The binder covers a patch of the LPS-assembly lipoprotein LptE from Pseudomonadota where several β-strands meet a helix and a short, polar loop. It is an antibody Fv, and its VH and VL domains are each numbered sequentially, not by an antibody convention. All the structures and changes in binding described here come from computation, not from measurement.

Target sequence: MRRSTRSLVIVTALALGACGFHLRGDVALAPGLQRVHVSSSDTGSPLKSNIEDALRRGGATIEVNPGEGVGEVKMTGVGVTTQVASVGGNARVNEFSMVYHVDLEVSDGAGKALLEKQPIEQHRNFTFDQTQAIGTGSVQDQIRREMERDMTAAIMRRIDAIQRRLAH

Starting design: VH: QVQLVQSGAEVKKPGSSVKVSCKASGGIFFLQTISWVRQAPGQGLEWMGGIDIFFGIANYAQKFQGRVTITADESTSTAYMELSSLRSEDTAVYYCARKMQGGRNYDPFDIWGQGTMVTVSS VL: DIQMTQSPSTLSASVGDRVTITCRASQSIEDKLAWYQQKPGKAPKLLIYKSDKLESGVPSRFSGSGSGTEFTLTISSLQPDDFATYYCQQVIDVPPTFGGGTKVEIK

This is the structural model for those sequences.
């Protein structure tokens, strides 16, 4: 009898915790960003879907099309550029700086600007020996995944800050 | 300096496919963005799509969506554009071009291939 | 898509003339405009980027101006090598669309 009662209480507490988590997620949405359309100038990268997934986890409804009553999260200028970070003493250009760039703007369902276009950048330095094959696969893939993750987080921090201001 | 050298001219029948190559030399290939631009005889320039080599992800103009595939092979420093279901209006010179480096992501094309004439006739 | 409209479509000029070519965008493109020169049988060559920045190796007689929706390419004193077709291009949004071109011919 005592073990069965304790097991029931533990299971009930875990179930309540799960329900509470879902309910809190729904309450956090700000007016004007409950229904959103996401666009990116780069339709092939995972950036758009990463932002959509993050917005869904926050309780937003992702609309396929823009329209009245639909907030806009717009990402333009999406891409990566490189700059020489240093020239090594061995006459092979050895250090590069890679810059992942997105211009972010956000508006509500009435078209009011919630965030005017702002650049968001992620930076990585890497060393390249010109005698090696281009794209030492796993290292390039890891840097790309890290920069994509960090860009998603940076964009979502801006959107979350907007939502907190609007909920006030 | 980066140079882009394209494959030779092609004559194709309607309904077939063409695959044009663009070999890059100089520079670091995976850091580049390669675009494809076509020009029908006596006409202007039309952007078809491009690929960001680092991400390995291509973008296409809506007009060509579903007919064009843009890829890259890092081991050979070569980009490819394949256009399927060819029609007579696809007769054009096809250029590859790279996005200018060192600026913001709003960069034009500073290096161009020599062009590849593709003729579609029955 | 952002439409780019060039005028004139054809321009006749003599060596030494000042030539002005206009490009209009269907919406604001800020300063995200480039100019290209193309000679028959050749690939386009970048002249101007970011509306008014001269590409390396381009003669100083070429200049660009404008922002928003209205842009100009100016050749201060036309040279024999400048008879070609000129294209503008917006690069603010995908697809990065071109103008229809302006052919500069010898008078």
């Amino acid at each position: 009898m005592r073990r069965s009662t304790r097991s029931l209480v533990i299971v009930t507490a875990l179930a309540l915790g799960a329900c509470g988590f879902h309910l809190r997620g729904d309450v956090a949405l700000a007016p004007g960003l409950q229904r959103v359309h996401v666009s990116s100038s780069d339709t092939g990268s995972p950036l758009k879907s990463n932002i959509e997934d993050a917005l869904r986890r926050g309780g937003a409804t992702i609309e396929v099309n823009p329209g009245e009553g639909v907030g806009e999260v717009k990402m333009t200028g999406v891409g990566v550029t490189t700059q020489v970070a240093s020239v090594g003493g061995n006459a092979r250009v050895n250090e590069f700086s890679m810059v992942y760039h997105v211009d972010l703007e956000v508006s509500d369902g009435a078209g009011k600007a919630l965030l005017e276009k702002q650049p968001i950048e992620q930076h990585r330095n890497f060393t390249f020996d010109q005698t090696q094959a281009i794209g030492t696969g796993s290292v390039q893939d890891q840097i790309r995944r890290e920069m994509e993750r960090d860009m998603t987080a940076a964009i979502m921090r801006r959107i979350d800050a907007i939502q907190r201001r609007l909920a006030h | 300096q980066v140079q882009l050298v394209q494959s030779g001219a092609e004559v194709k029948k309607p309904g077939s496919s063409v695959k044009v190559s663009c070999k890059a030399s100089g520079g670091i290939f995976f850091l580049q963005t390669i675009s494809w631009v076509r020009q029908a005889p006596g006409q202007g320039l039309e952007w078809m799509g491009g690929i960001d080599i680092f991400f390995g992800i291509a973008n296409y103009a809506q007009k060509f969506q579903g007919r064009v595939t843009i890829t890259a092979d890092e081991s050979t420093s070569t980009a490819y554009m394949e256009l399927s279901s060819l029609r007579s209006e696809d007769t054009a010179v096809y250029y590859c071009a790279r996005k200018m480096q060192g600026g913001r992501n709003y960069d034009p094309f500073d290096i161009w291939g020599q062009g590849t004439m593709v003729t579609v006739s029955s | 898509d952002i439409q780019m409209t060039q005028s004139p479509s054809t321009l006749s000029a003599s060596v030494g003339d000042r030539v002005t070519i206009t490009c209009r965008a269907s919406q604001s493109i800020e300063d995200k405009l480039a100019w290209y020169q193309q000679k028959p049988g050749k690939a386009p060559k970048l002249l101007i980027y970011k509306s008014d920045k001269l590409e390396s190796g381009v003669p100083s007689r070429f200049s660009g101006s404008g922002s928003g929706t209205e842009f100009t390419l100016t050749i201060s004193s036309l040279q024999p090598d400048d008879f070609a077709t000129y294209y503008c291009q917006q690069v603010i949004d995908v697809p990065p669309t071109f103008g229809g071109g302006t052919k500069v011919e010898i008078k």

At the outset, VH makes most of the contacts. CDR-H1 lies against the target's Phe96, Phe126 and Phe128, CDR-H2 stretches from the helix to the loop around Asp42, and CDR-H3 meets the strands near Gly77 and His101. Each mutant is built from, and compared with, the working design, meaning the best design so far.

## Mutant 1: VH F54L and F55L

Our model estimates that VH F54L and F55L together boost binding greatly. These CDR-H2 residues sit between the target's strands and helix. Leu54 keeps the phenylalanine's packing against Met98, Gln140 and Ile143, while its backbone hydrogen bond moves from Gln140 to Arg144. Leu55 keeps the contacts with Val80, Tyr100 and Arg144.

The binder also shifts. VH Asp52 gains a hydrogen bond to the Val80 backbone and VH Ile57 reaches Val78 and Gly79, although VH Asn105 loses its bond to Gly77. The smaller hydrophobic side chains may let CDR-H2 settle closer to the strands, but neither can be credited alone. Both enter the working design.

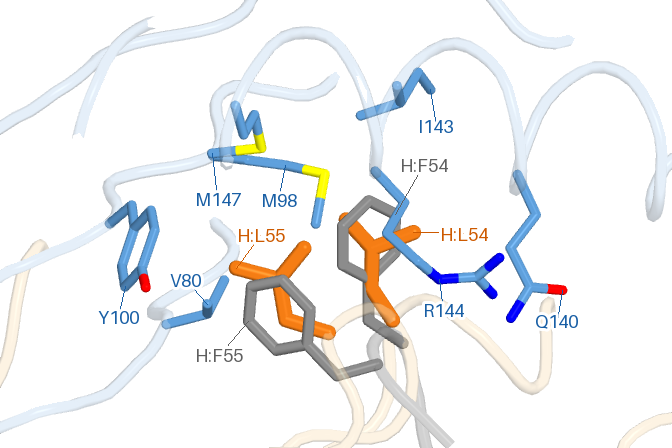
VH F54L and F55L with the target's Val80, Met98, Tyr100, Gln140, Ile143 and Arg144, showing old side chains in gray, new ones in orange and target residues in blue. Here and below, any dashes link polar atoms that lie close in one sampled model; the text follows the consensus of the predictions, so the two can differ.

## Mutant 2: VH Q101I

As a result of VH Q101I, predicted affinity is lost. The CDR-H3 glutamine only grazes the target's Thr82, Gln83 and Val84. Isoleucine packs against Thr82, but VH Asn105 loses a hydrogen bond to Thr81. A β-branched side chain may distort the loop at a cost greater than the new contact repays. Gln101 stays.

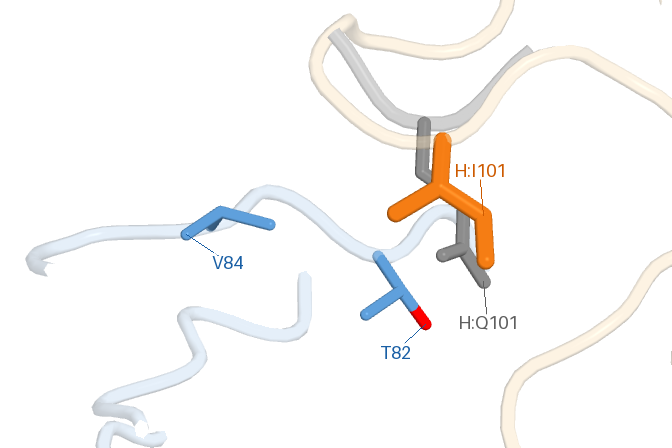
VH Q101I beside the target's Thr82 and Val84.

## Mutant 3: VH A58R

For VH A58R, the computed comparison with the working design is positive for binding. The CDR-H2 alanine already hydrogen-bonds through its backbone to Thr43 in the target's loop. Arginine preserves this, adds a backbone bond to Asp42 and packs against Gly44, while VH Lys99 gains a bond to the Val80 backbone. No salt bridge to Asp42 appears, so the benefit probably comes from a closer fit to the loop. The edit is kept.

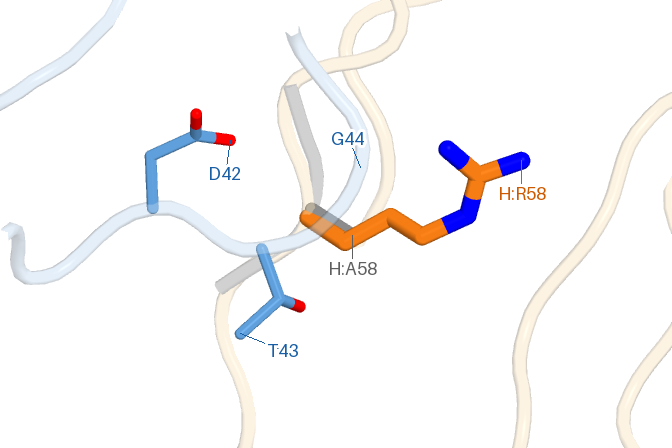
VH A58R beside the target's Asp42, Thr43 and Gly44.

## Mutant 4: VL P95F

The VL P95F variant, set against the working design, is predicted to be a stronger binder. The CDR-L3 proline has no persistent contact with the target, whereas phenylalanine reaches Ser41. VH Asn59 now packs against Ser41 too, and VL Val94 against Gly77. The large ring plausibly fills a space at the edge of the site and supports its neighbours. Phe95 is carried forward.

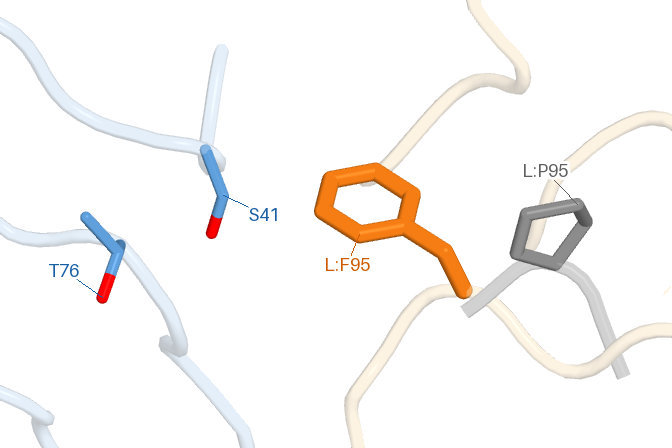
VL P95F with the target's Ser41 and Thr76.

## Mutant 5: VH F30L, I57M and Y106E

With VH F30L, I57M and Y106E present, the binder's hold is expected to loosen sharply. In the working design, Phe30 lies against the target's Phe126, Phe128, Thr136 and Gln140, Ile57 against Asp42, Val78, Gly79 and Tyr100, and Tyr106 hydrogen-bonds to His101. The mutant cannot be placed reliably on the target, so its contacts are unknown. Altering all three heavy-chain CDRs at once may remove too much support, but no single cause can be identified. None of the edits is retained.

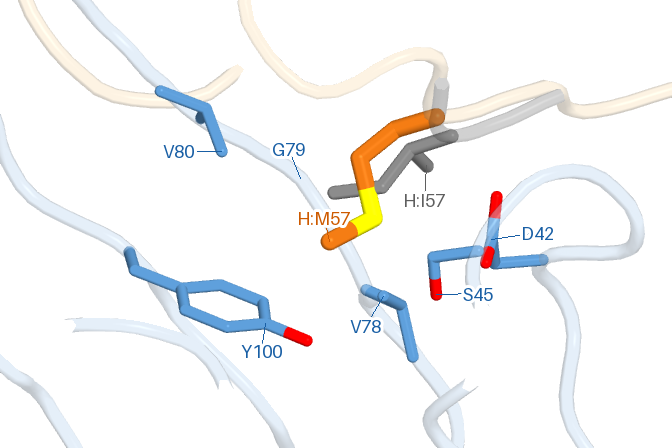
VH I57M with the target's Asp42, Ser45, Val78, Gly79, Val80 and Tyr100.

## Mutant 6: VH G56P

Our model estimates that VH G56P diminishes binding. Proline retains the glycine's backbone hydrogen bond to the target's Ser45. Nearby, VH Leu54 gains packing on Ile143 and VH Leu55 a backbone bond to Arg144, while VH Asn59 stops packing on Ser41. This mixed exchange does not clearly explain the result. The CDR-H2 turn may need backbone angles that glycine allows and proline resists. Gly56 remains.

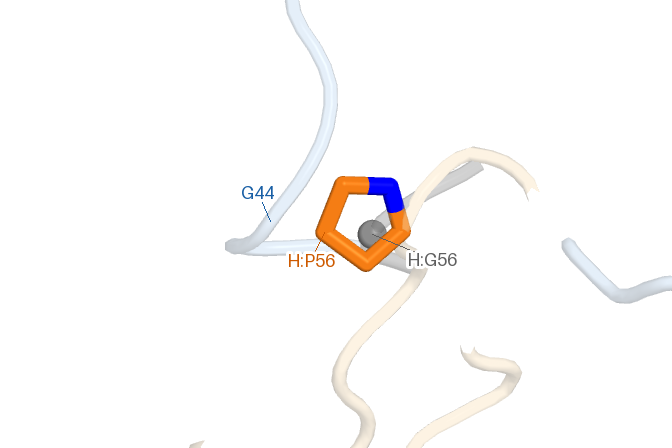
VH G56P next to the target's Gly44.

## Mutant 7: VL E55Q

As a result of VL E55Q, predicted affinity is neither appreciably gained nor lost. Neither glutamate nor glutamine at this CDR-L2 position holds a contact with the target, so removing the charge appears to matter little. The working design is unchanged.

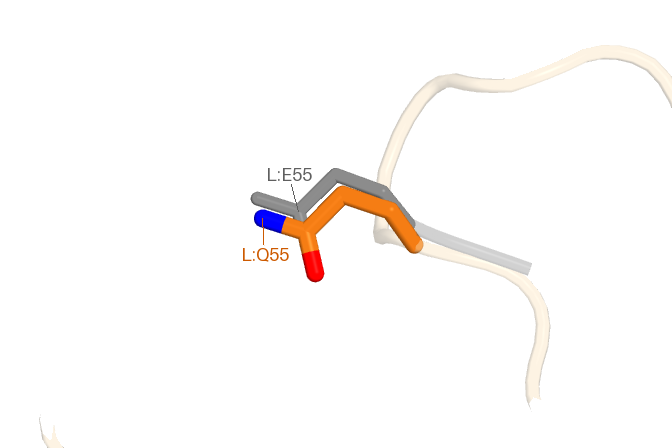
VL E55Q, with no target residue close enough to be drawn.

## Mutant 8: VH D52Q and P108V with VL K32Y

For VH D52Q and P108V combined with VL K32Y, the computed outcome is positive for binding. In CDR-H2, Asp52 packs on the target's Val80 and hydrogen-bonds to its backbone, while Gln52 keeps only the packing. VH position 108 and VL position 32 make no lasting target contact before or after. Elsewhere, VH Tyr106 gains packing on His101 and VH Glu74 loses its bond to Gln140.

The contacts do not readily account for the gain. A neutral residue may be easier to bury beside Val80, or the other edits may reshape the loops. All three pass into the working design.

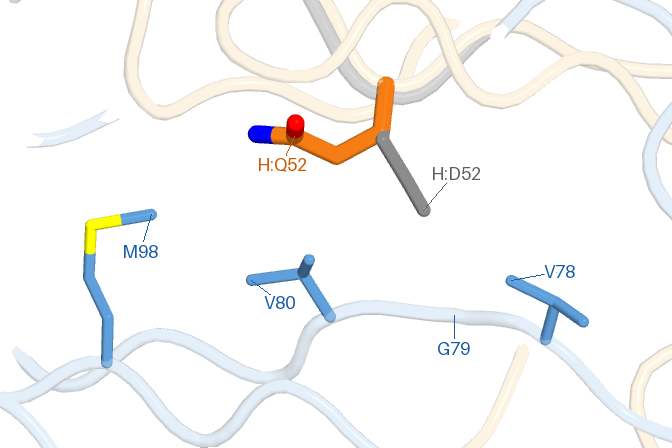
VH D52Q with the target's Val78, Gly79, Val80 and Met98.

## Mutant 9: VH L31G and R58V with VL F95M

The variant carrying VH L31G, VH R58V and VL F95M is predicted to be a much weaker binder than the working design. Leu31 in CDR-H1 packs against the target's Thr82, Phe96 and Met98, whereas glycine offers only a backbone bond to Thr82. Val58 keeps the arginine's contacts with the loop, but Met95 has no stable contact with Ser41. VH Asn59 also loses its packing on Ser41 and its bond to Asp42, and VH Tyr106 leaves His101. Lost packing at both ends of the site is a likely cause, though the edits are not separated. They are discarded.

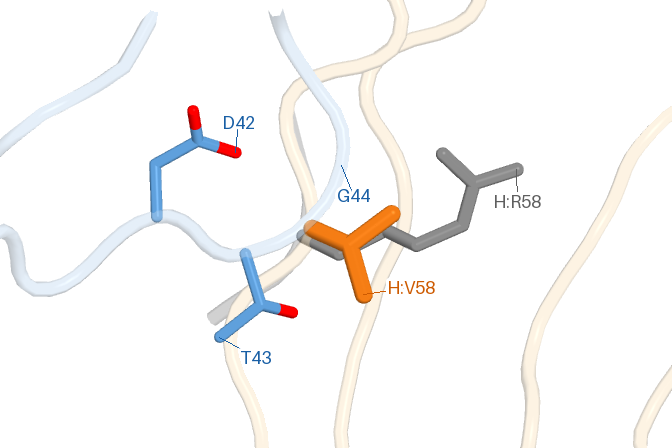
VH R58V beside the target's Asp42, Thr43 and Gly44.

## Mutant 10: VH Q32I and D107P

Provided VH Q32I and D107P are present, the modelled hold on the target loosens. Neither position, in CDR-H1 and CDR-H3 respectively, engages the target in either form. Yet VH Gly102 loses its backbone bond to Thr82, which now bonds to the VH Leu31 backbone, and VH Asn59 loses its packing on Ser41 and its bond to Asp42. The effect seems indirect, perhaps through altered loop shape. Both edits are dropped.

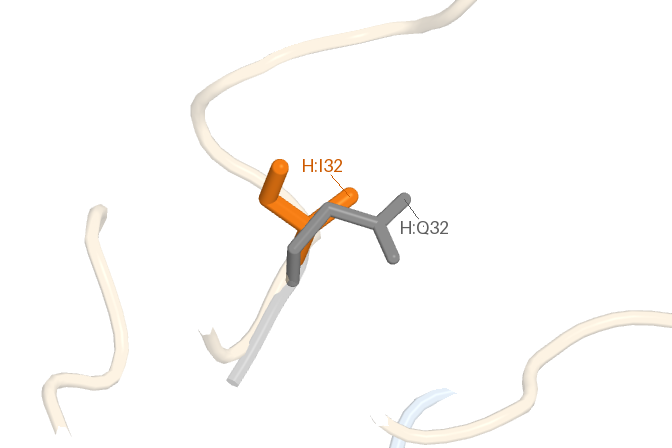
VH Q32I, with no target residue near enough to be drawn.

## Mutant 11: VH I57Y with VL F95L

Our model estimates that VH I57Y with VL F95L diminishes binding severely. Tyrosine abandons the isoleucine's site on the target's Asp42, Val78, Gly79 and Tyr100. It packs instead against Gly44, Ser45, Pro46, Arg144 and Glu148, and hydrogen-bonds to Glu148. Leu95 only brushes Ser41, on which the phenylalanine rests.

The whole binder moves, and despite some new contacts, VH Phe30 loses Gln140, Leu31 loses Met98 and Leu55 loses Tyr100. The tyrosine may be too large for the space against the strands, although the smaller VL residue could also contribute. Neither edit is adopted.

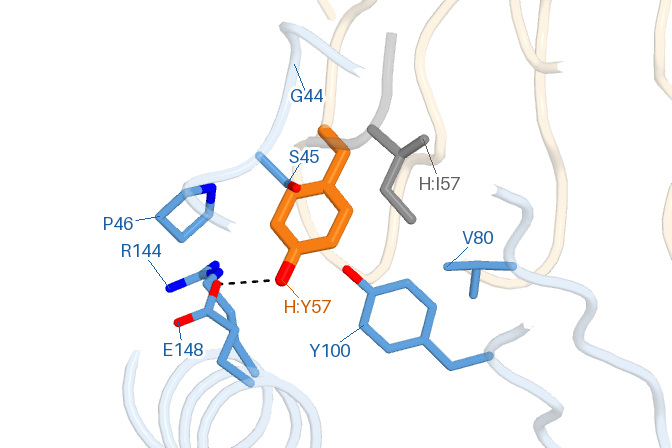
VH I57Y with the target's Gly44, Ser45, Pro46, Tyr100, Arg144 and Glu148.

## Mutant 12: VH N59S and K99R

As a result of VH N59S and K99R, computed affinity falls. Asn59 packs on and hydrogen-bonds to the target's Ser41, and also bonds to the backbones of Asp42 and Val78. Serine bonds only to the Ser41 backbone. In CDR-H3, Arg99 keeps the lysine's bond to the Val80 backbone but merely packs on Thr81, losing the hydrogen bond there. VH Tyr106 also leaves His101. Both edits thin the polar network, so either could be responsible. Asn59 and Lys99 stay.

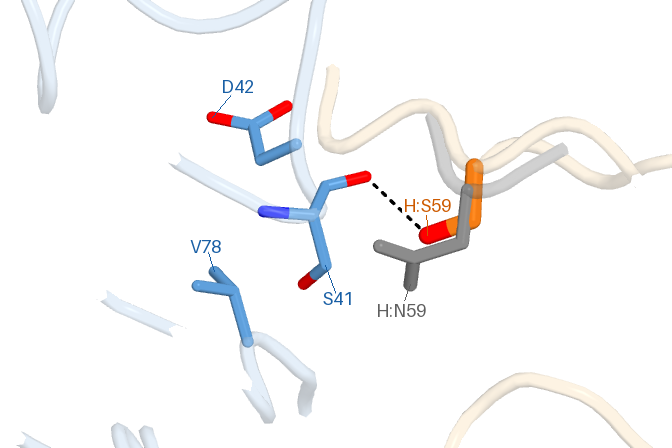
VH N59S with the target's Ser41, Asp42 and Val78.

## Mutant 13: VH Y106M

For VH Y106M, the computed comparison is essentially flat for binding. The CDR-H3 tyrosine packs against the target's His101, and methionine makes no consistent contact. That packing therefore seems to contribute little, and is unlikely by itself to explain the losses in mutants 9 and 12. The working design retains Tyr106.

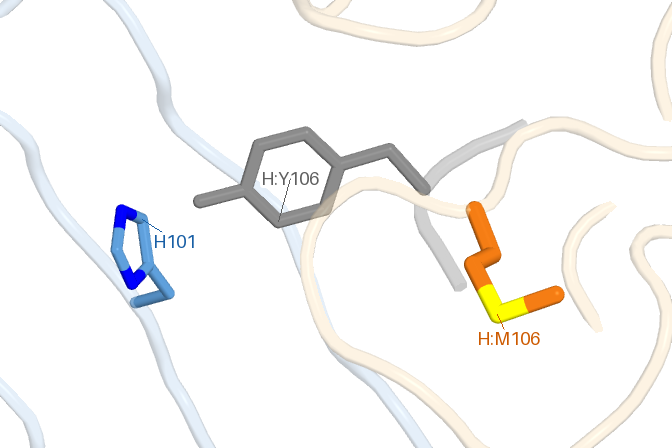
VH Y106M beside the target's His101.

## Mutant 14: VH Q101M

The VH Q101M variant, set against the working design, is predicted to be a roughly equivalent binder. Methionine packs on the target's Thr82, whereas glutamine only skims Thr82 and Val84. Isoleucine makes the same contact in mutant 2, on an earlier background, and fares worse. This suggests that the position tolerates a flexible, unbranched side chain but gains little from packing on Thr82. The edit is not kept.

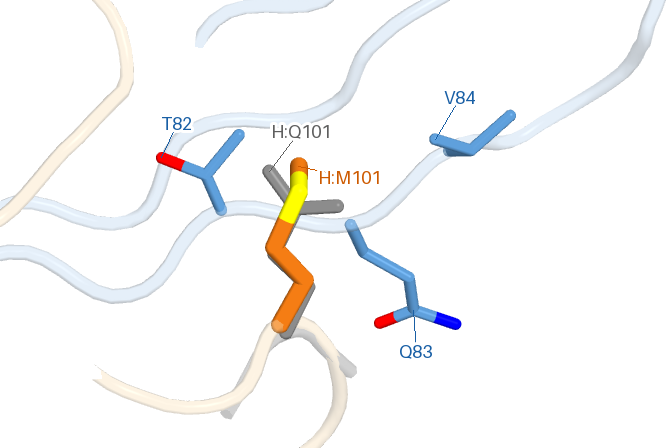
VH Q101M with the target's Thr82, Gln83 and Val84.

## The final design and what LptE favors

The best design overall is mutant 8, which carries VH D52Q, F54L, F55L, A58R and P108V with VL K32Y and P95F. It is predicted to bind far better than the starting design, and its interface is modelled with confidence.

Final design: VH: QVQLVQSGAEVKKPGSSVKVSCKASGGIFFLQTISWVRQAPGQGLEWMGGIQILLGIRNYAQKFQGRVTITADESTSTAYMELSSLRSEDTAVYYCARKMQGGRNYDVFDIWGQGTMVTVSS VL: DIQMTQSPSTLSASVGDRVTITCRASQSIEDYLAWYQQKPGKAPKLLIYKSDKLESGVPSRFSGSGSGTEFTLTISSLQPDDFATYYCQQVIDVFPTFGGGTKVEIK

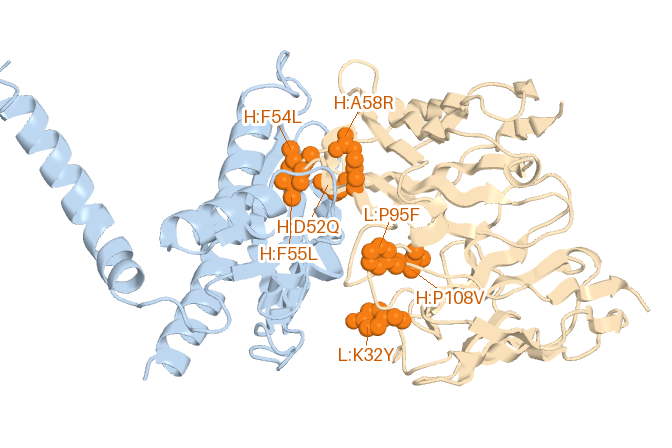
The final complex, with the target in pale blue, the binder in pale orange and side chains that differ from the start as orange spheres.

The predictions favor an interface centred on CDR-H2. Between the target's strands and helix, leucines at VH 54 and 55 do better as a pair than phenylalanines. Beside them, Gln52 and Ile57 pack against the strand bearing Val78 and Val80. In CDR-H1, hydrophobic Phe30 and Leu31 cover the target's Phe128, Phe96 and Met98, though neither is tested alone.

Along the target's Ser41 to Ser45 loop, the predictions favor close backbone pairing, with glycine at VH 56, arginine over alanine at VH 58, and a large ring at VL 95 against Ser41. The polar side chains of VH Asn59 and Lys99 tie the binder to the loop and the neighbouring strand. VL 55 and methionine at VH 101 or 106 offer no evident gain.

The changes to avoid are proline at VH 56 and isoleucine at VH 101. Combinations that replace VH Ile57, shrink the CDR-H1 hydrophobes or VL Phe95, disturb the hydrogen bonds of VH Asn59 and Lys99, or alter the supporting VH Gln32 and Asp107 are also predicted to weaken binding.